Antibody variants against a TfoX N-terminal domain-containing protein

The target is a bacterial TfoX N-terminal domain-containing protein: MPYDEQLARRVRPLMALRRGFSEKKMFGGVAYFLDGNLCVGVSKDSLIVRVGLDAYEAALREPHVTTFGPVKRVMRGWVLVCPGGLEQLGSIRSWVERGVEFVETLPPK

The starting binder is an antibody Fv: VH: QVQLQQSGPRLVRPSQTLSLTCAISGDSVTNSKVDWSWIRQSPSRGLEWLGRTYYRVRWKNYYAVSVKSRITVNPDTSRNQFTLQLNSVTPEDTALYYCARLESRSSYPTVFAYWGQGTLVTVSS VL: QSALTQPASVSGSPGQSITISCTGTSSDPGRMNYVSWYQQHPDKAPKVLLYDVTKRASGVSSRFSGSKSGNTASLTISGLQAEDQADYHCSSPAEGNLHVFGGGTKLTVL

Structure prediction before any mutation:
């Protein structure tokens, strides 16, 4: 499989009933949007989270968190949370809520 | 405390536009933590959510599928109110109409905590 | 698709407990985490009793409690009183940015 469908089944319920929710299959995975802004997604075994520029450097210092995007074009304000960062109960919910908190500051698209 | 006061006509002819107003006191229509909704009630359909508007940086609207082609919910920040406009009404639109504030927490719409007093609208010739 | 099903009526005697069910038709059990309940007396607007399944609104008696199991949320009224005679409605969000009410339940206190 190009992405972890069990991870997606754990993430989607944390997003699907939020106002402005939509979803799209992208990049061999799935992306979840709020009012047209990508908030979180699943790629391979990792969770994509849009944390925004203000929270970016702090998020990168957390264990199991890496940059998102090609090495030459790293997307600042976006992180990948690798499987080790998703193991504890409530970790996925916590990361989703961080993405939601940021995306709610953006204008709808 | 938050209060919602409704106004509007009680009789509307078929094919015309139903327009209702909900005036807000104790809160702002631009409160980004809530959505402003219209709901109607009839003996045959019970309570039926019609649509909502909310402010987050700019206005966004969502409408029930059954009325989506005919409905508009409009905020009015200068008067601190919001309106329902339902076009091309038929007798099936006869109902008791309510406005309500829908509480949203972390983007989840959770509960209709405050309701207007209700307006019975009859659609007939 | 997104309907919430309630019994049309329930009845009970003073001092008894009764339960009103609210069952979703979708395969999305997460939706039932956001069920809210409303009491409506004749000629009055609905008044919120519970939200997020179990949380009581301010000023609501502890005689009103909520639970869920699978795709069904339940409102329980203990120590039934004459003034509990009313219509009861459940509500939840639904996918597609929608919100849905159940058909309503008329509670008769005998």
């Amino acid at each position: 499989m190009p992405y972890d469908e069990q991870l997606a089944r754990r993430v989607r319920p944390l997003m699907a009933l939020r106002r402005g929710f939509s979803e799209k299959k992208m990049f061999g995975g799935v992306a979840y949007f709020l009012d047209g802004n990508l908030c979180v997604g699943v790629s391979k075994d990792s969770l994509i989270v849009r944390v925004g520029l203000d929270a970016y450097e702090a998020a990168l210092r957390e264990p199991h968190v890496t940059t998102f995007g090609p090495v030459k074009r790293v997307m600042r304000g976006w992180v990948l949370v690798c499987p080790g960062g998703l193991e504890q109960l409530g970790s996925i919910r916590s990361w989703v809520e961080r993405g939601v908190e940021f995306v709610e500051t953006l204008p709808p698209k | 405390q938050v209060q919602l006061q409704q106004s509007g006509p009680r009789l509307v002819r078929p094919s015309q536009t139903l327009s209702l107003t909900c005036a807000i006191s104790g809160d702002s229509v631009t409160n980004s933590k809530v959505d402003w909704s219209w709901i109607r009630q009839s003996p045959s359909r019970g309570l039926e959510w019609l649509g909502r508007t909310y402010y987050r940086v700019r206005w966004k609207n969502y409408y029930a599928v059954s009325v989506k082609s005919r409905i508009t919910v409009n905020p009015d920040t200068s008067r601190n109110q919001f309106t329902l406009q339902l076009n091309s009404v038929t007798p099936e639109d006869t109902a008791l109409y309510y406005c309500a504030r829908l509480e949203s927490r972390s983007s989840y719409p959770t509960v209709f905590a405050y309701w207007g007093q209700g307006t019975l609208v009859t659609v007939s010739s | 698709q997104s309907a919430l099903t309630q019994p049309a009526s329930v009845s009970g005697s003073p001092g008894q407990s009764i339960t009103i069910s609210c069952t979703g038709t979708s395969s999305d059990p997460g939706r039932m985490n956001y069920v809210s309940w409303y009491q409506q007396h004749p000629d009055k607007a609905p008044k919120v009793l519970l939200y997020d399944v179990t949380k009581r609104a301010s000023g609501v008696s502890s005689r009103f409690s909520g639970s869920k199991s699978g795709n069904t949320a339940s409102l329980t009224i203990s120590g039934l009183q004459a003034e509990d005679q009313a219509d009861y409605h459940c509500s939840s969000p639904a996918e597609g940015n929608l919100h849905v009410f159940g058909g309503g339940t008329k509670l008769t206190v005998l």

All structures and effects on binding described here are computed predictions, not measurements.

The first variant carries H:R56Y in CDR-H2 (H: and L: mark the binder's heavy and light chains, target residues have no prefix, and numbering is sequential along each chain). The original arginine forms a salt bridge with D35 and rests against E104, close to the like charge of R19. In this variant, predicted recognition of the target is poorer. No reliable bound arrangement emerges, but losing a positive charge beside two acidic residues is a plausible cause. The starting binder remains the working design.

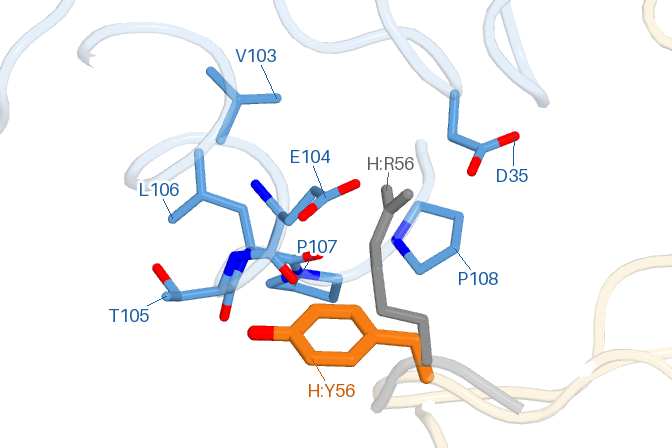
H:R56Y overlaid on the earlier pose near D35 and E104, with the old side chain gray, the new one orange and target residues blue. These views use one predicted model apiece and draw its polar contacts as dashes; a bond that most other predictions lack is treated as absent in the text.

H:R56K replaces the same arginine, the partner of D35, with lysine. Probably, this leaves the binder holding the target far more tightly, and the variant becomes the working design. The lysine keeps the salt bridge and lies against P108. Elsewhere, H:K60 gains a salt bridge to D35 and H:P109 meets R19, while H:S107 loses a backbone hydrogen bond to E104. A compact cation may fit between D35 and R19 more easily than a broad guanidinium group.

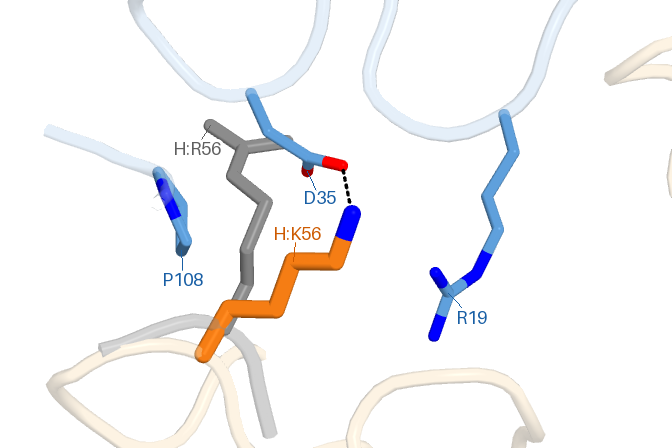
H:R56K with R19, D35 and P108, the old binder overlaid on the new pose.

L:G30E puts glutamate in place of a CDR-L1 glycine that only grazes target L17. The variant's modelled grip is tighter than before, and the mutation is carried forward. The glutamate rests on P13 and forms a salt bridge with R93. This added charge pair seems to outweigh weakened contacts between L:Y34 and target L17 and between L:E95 and A16.

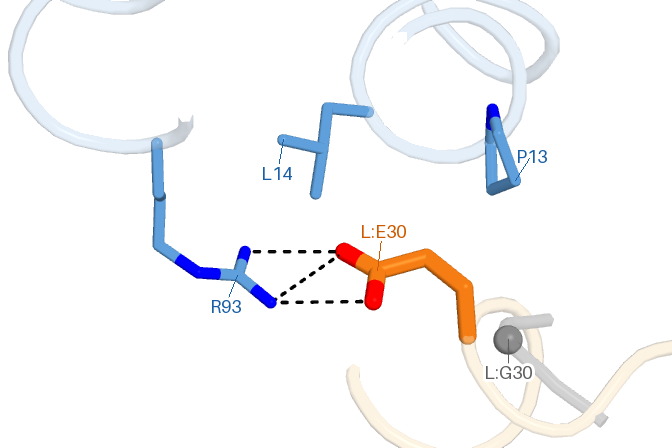
L:G30E with target P13, L14 and R93.

The next variant combines H:D35G, H:Y54F, L:Y34N and L:N97F. In the working design, H:D35 pairs with R19, H:Y54 lies against R19 and hydrogen-bonds to target D35, L:Y34 brushes target L17 and R93, and L:N97 bonds to the backbone of G20 and F21. The result is a large loss of predicted affinity. The complex cannot be modelled with confidence. Removing several polar partners at once probably matters, though no single mutation can be blamed.

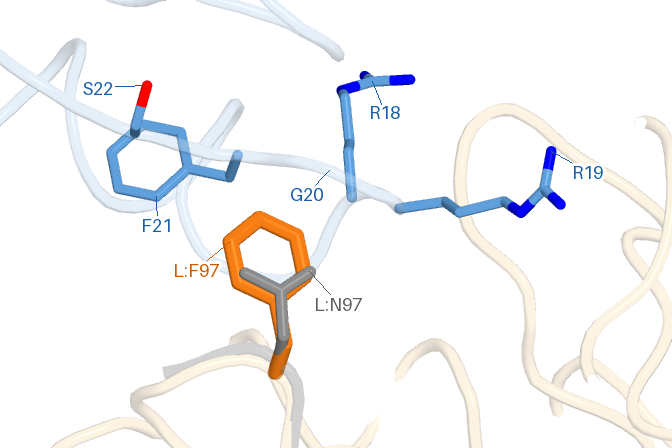
L:N97F overlaid on the earlier pose near R19, G20 and F21.

H:D35Q alone exchanges the CDR-H1 aspartate that pairs with R19 for a neutral amide. With the working design as reference, computed affinity decreases sharply. Again there is no dependable pose to inspect. Glutamine can still form hydrogen bonds, so the result suggests that R19 needs the negative charge, the shorter reach of aspartate, or both.

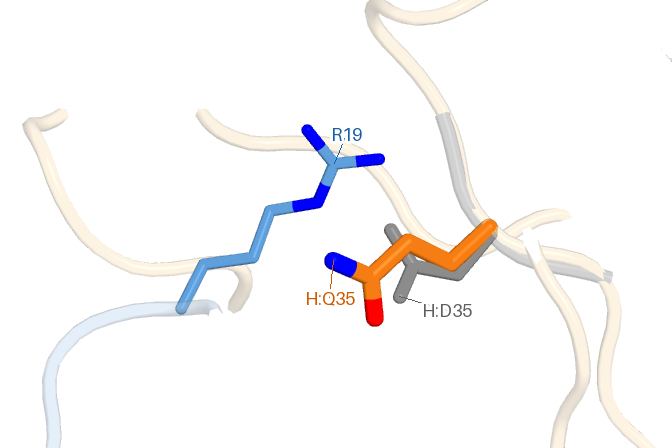
H:D35Q overlaid on the earlier pose beside R19.

H:Y108W enlarges a CDR-H3 tyrosine that lies against target L17 and R18 and hydrogen-bonds to R18 and the backbone of L14. The variant is predicted to perform worse than the working design. Tryptophan touches all three residues but makes neither hydrogen bond. Its bulkier double ring may fit this site less comfortably, so the missing bonds need not be the cause.

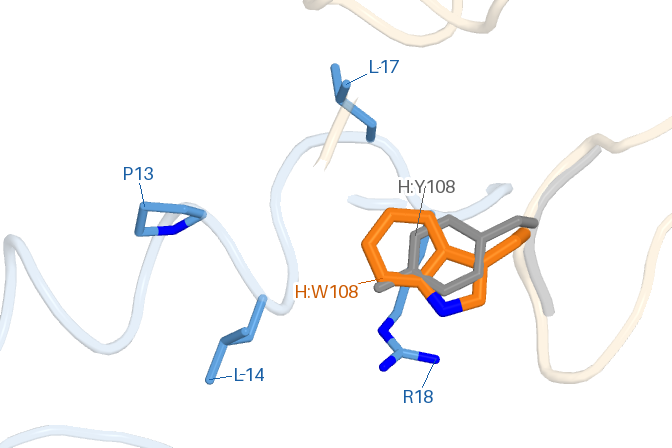
H:Y108W with target P13, L14, L17 and R18.

H:K60Y places an aromatic ring where a CDR-H2 lysine forms a salt bridge with target D35. Predicted recognition is essentially intact, and the working design keeps its lysine. The tyrosine gives up the bridge and hydrogen-bonds to the backbone of K109. Either the new bond compensates, or the bridge adds little while H:K56 already serves the same aspartate.

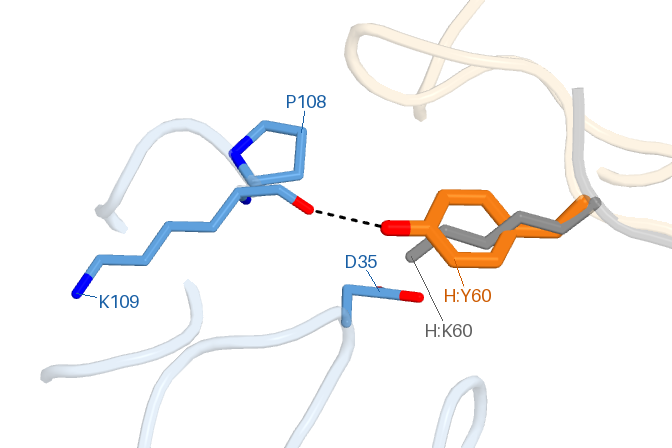
H:K60Y with target D35, P108 and K109.

Another variant joins H:V57F, H:Y108W, L:D28Y and L:A94L. Beforehand, H:V57 rests on P108, H:Y108 engages target L14, L17 and R18, and both light-chain residues skim target L17. These mutations are expected to leave the binder attached far less tightly. The phenylalanine spreads over target L106, P107 and P108, and L:Y28 reaches A16, but the hydrogen bonds of H:Y108 disappear, as does a backbone bond from H:V34 to R19. Four larger side chains may together shift the loops around R19, although their separate effects cannot be resolved.

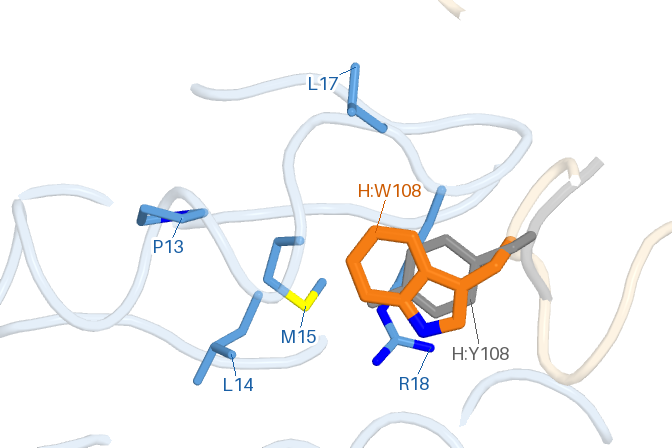
H:Y108W in the combined variant, with target L14, M15, L17 and R18.

H:Y108H puts a smaller ring in place of the tyrosine that contacts target L14, L17 and R18. The computed grip is about as tight as before, and tyrosine stays in the working design. Histidine keeps the packing against L17 and R18 without either hydrogen bond. Taken with the tryptophan result, this suggests that a ring of suitable size matters more here than those bonds.

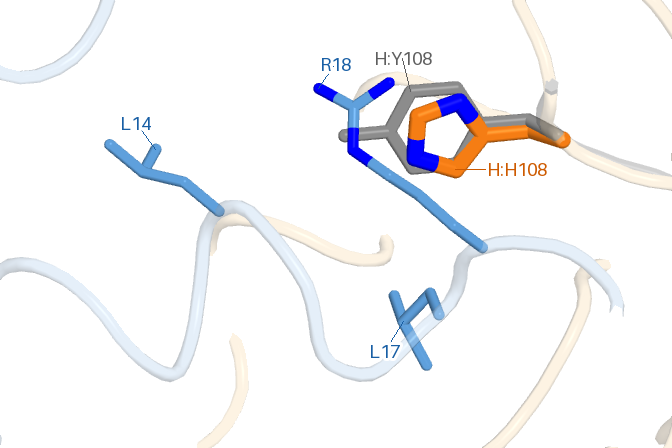
H:Y108H with target L14, L17 and R18.

H:S107R alters a CDR-H3 serine that hydrogen-bonds to R18, touches E104 and pairs backbone to backbone with R19. A large loss of predicted affinity follows. The arginine finds a salt bridge with E97 but sits near the positive charges of R18 and R93, and the backbone bonds to R19 from this position and from H:V34 are lost. Repulsion and bulk probably cost more than the new bridge returns.

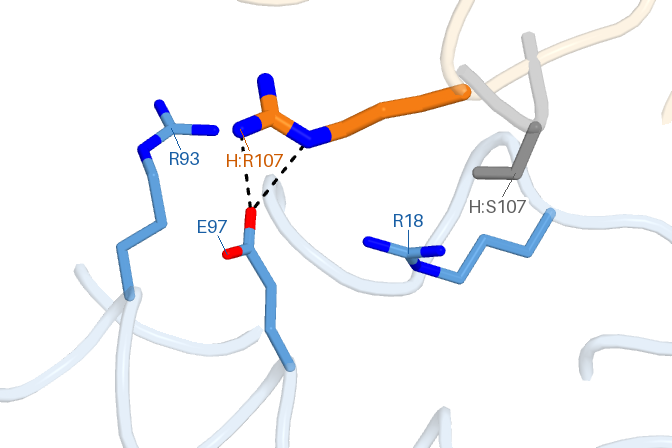
H:S107R with R18, R93 and E97, the old binder overlaid on the new pose.

L:P93I replaces a CDR-L3 proline that sits against target L17. Relative to the working design, modelled affinity decreases. Isoleucine touches the same leucine, so the local contact does not explain the drop. Nearby, L:N97 loses its bond to the F21 backbone, which hints that proline helps hold the loop in shape.

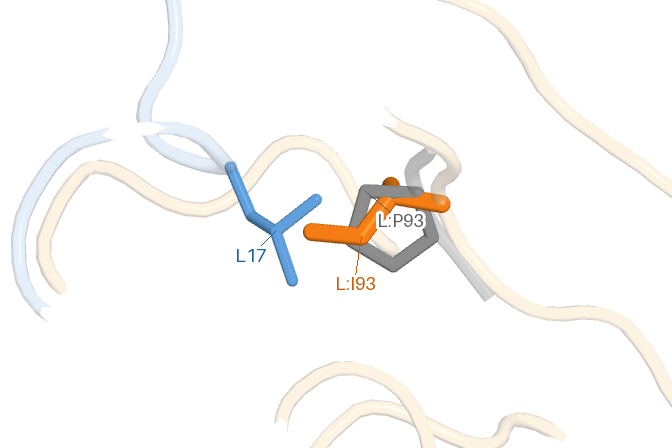
L:P93I beside target L17.

H:S107D introduces a negative charge at the serine that contacts R18, R19 and E104. In the prediction, this variant performs far worse than the working design. Aspartate forms a salt bridge with R18 and touches V100, but it lies close to the acidic E104, and the backbone bonds from this position to R19 and from H:S106 to R18 are gone. Since both charges fare badly, the site appears to suit a small neutral residue that preserves the backbone pairing.

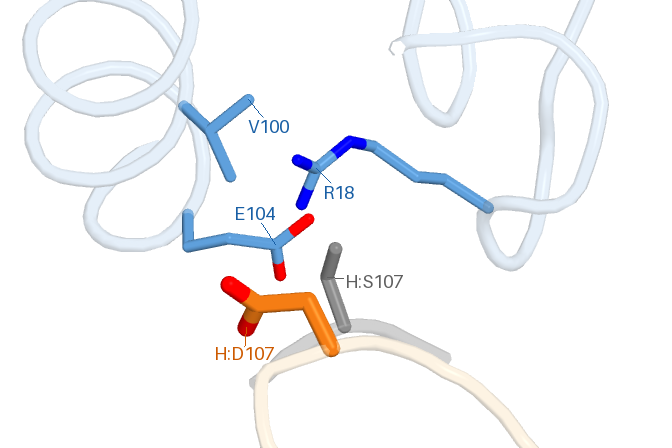
H:S107D with R18, V100 and E104.

The next variant brings together H:V57G, H:S104V, H:V111E and L:V53A. Of the old residues, H:V57 rests on P108, H:S104 just reaches R19, and the other two have no lasting contact with the target. Predicted recognition is better, and all four mutations enter the working design. H:V104 now presses against R19, H:G57 largely releases P108, and H:K56 gains a salt bridge to E104. Closer packing around R19 or a more flexible CDR-H2 could be responsible, but none of the mutations is tested alone.

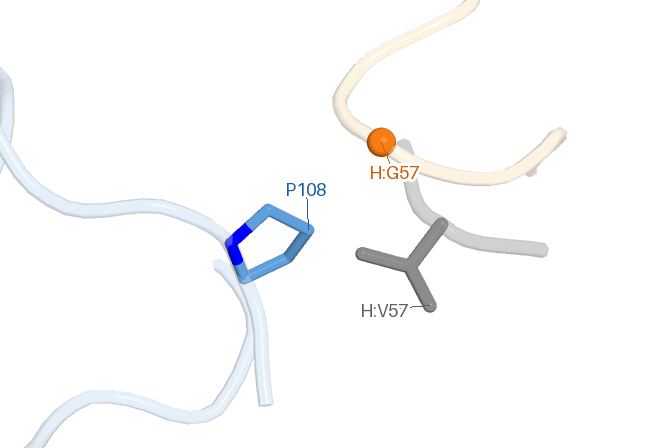
H:V57G beside P108.

L:N97D turns the CDR-L3 amide that bonds to the backbone of G20 and F21 into a carboxylate. The binder is expected to hold the target about as tightly, and the asparagine is retained. Aspartate keeps the bond to G20, drops the one to F21 and leans against R19. For side chains of such similar shape, this seems an even exchange.

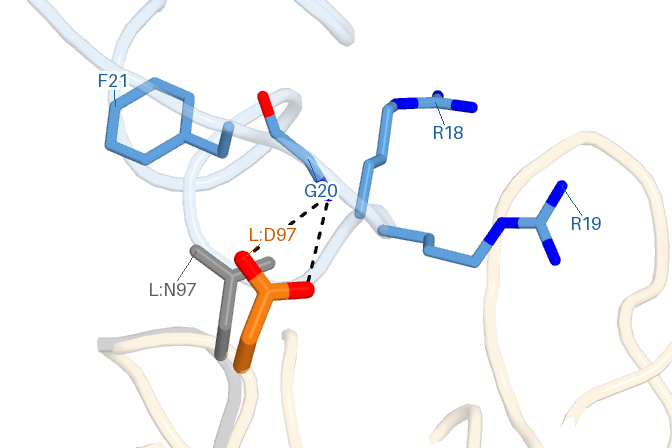
L:N97D with R18, R19, G20 and F21.

A further variant combines H:K56R, H:E111L, L:E30G and L:M32V. In the working design, H:K56 bridges target D35 and E104, L:E30 engages P13 and R93, and the other two make no persistent contact. The predicted grip is looser than before. Arginine keeps the D35 bridge but trades the one to E104 for bonds to the backbone of target E104 and L106, while glycine leaves P13 and R93 behind. Undoing two individually favorable mutations is the likely cause, though the other changes may contribute.

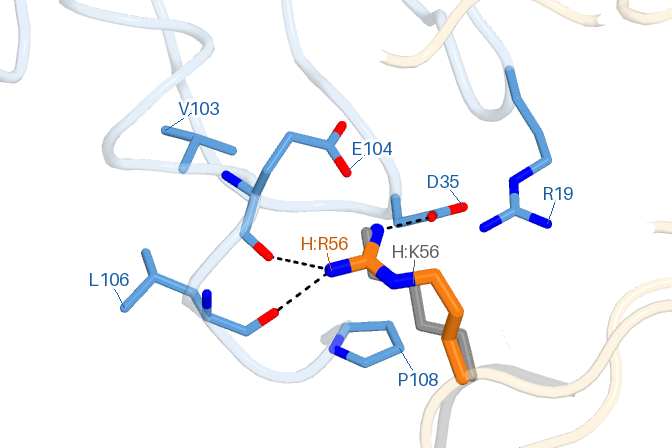
H:K56R with target R19, D35, E104, L106 and P108.

H:Y54E, H:K60H, H:S107E and L:E95Y are made together. Beforehand, H:Y54 contacts target R19 and D35, H:K60 grazes that aspartate, H:S107 engages R18, R19 and E104, and L:E95 pairs with R12 and touches A16. The variant shows a large loss of predicted affinity. With no trustworthy pose, its contacts are unknown. New carboxylates near target D35 and E104 could be repelled, and the R12 salt bridge can no longer form, but these effects cannot be separated.

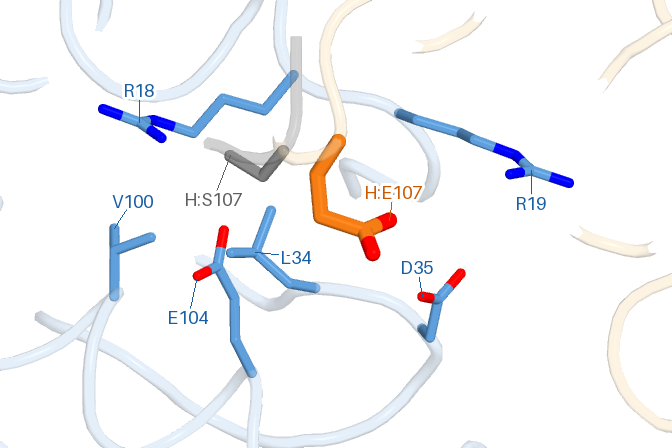
H:S107E overlaid on the earlier pose near R18, R19, V100 and E104.

The best design overall carries H:R56K, H:V57G, H:S104V, H:V111E, L:G30E and L:V53A. Its interface is modelled with confidence, and it is predicted to bind far better than the starting binder.

Its sequence is: VH: QVQLQQSGPRLVRPSQTLSLTCAISGDSVTNSKVDWSWIRQSPSRGLEWLGRTYYKGRWKNYYAVSVKSRITVNPDTSRNQFTLQLNSVTPEDTALYYCARLEVRSSYPTEFAYWGQGTLVTVSS VL: QSALTQPASVSGSPGQSITISCTGTSSDPERMNYVSWYQQHPDKAPKVLLYDATKRASGVSSRFSGSKSGNTASLTISGLQAEDQADYHCSSPAEGNLHVFGGGTKLTVL

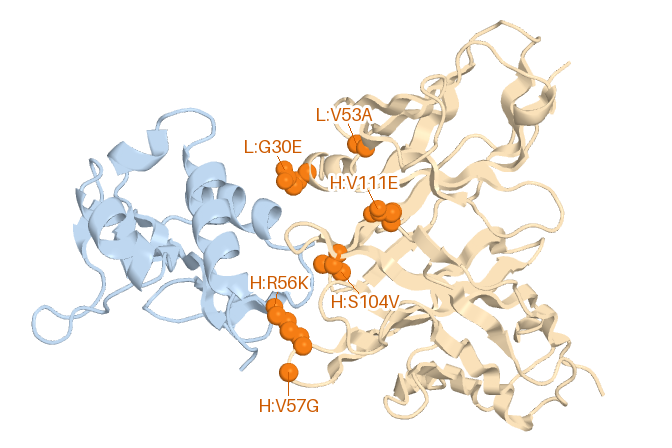
The final complex, with the target pale blue, the binder pale orange and side chains that differ from the start as orange spheres.

The predictions favor a binder built around target R19, with aspartate at H:35 to meet its charge, packing from H:Y54, H:V104 and H:P109, and backbone hydrogen bonds from CDR-H1 and CDR-H3. They favor a small neutral serine at H:107 and a single ring, tyrosine or histidine, at H:108 against target L17 and R18. On the flanks, lysine at H:56 suits target D35 and E104, glutamate at L:30 suits P13 and R93, and proline is preferred at L:93. There is some latitude at H:60, which accepts tyrosine, and at L:97, which accepts aspartate.

The predictions argue against neutralizing H:35, charging H:107, placing tyrosine at H:56 or enlarging H:108 to tryptophan. Variants that gain a salt bridge or extra packing while giving up backbone hydrogen bonds to R18 or R19 are consistently predicted to bind less well.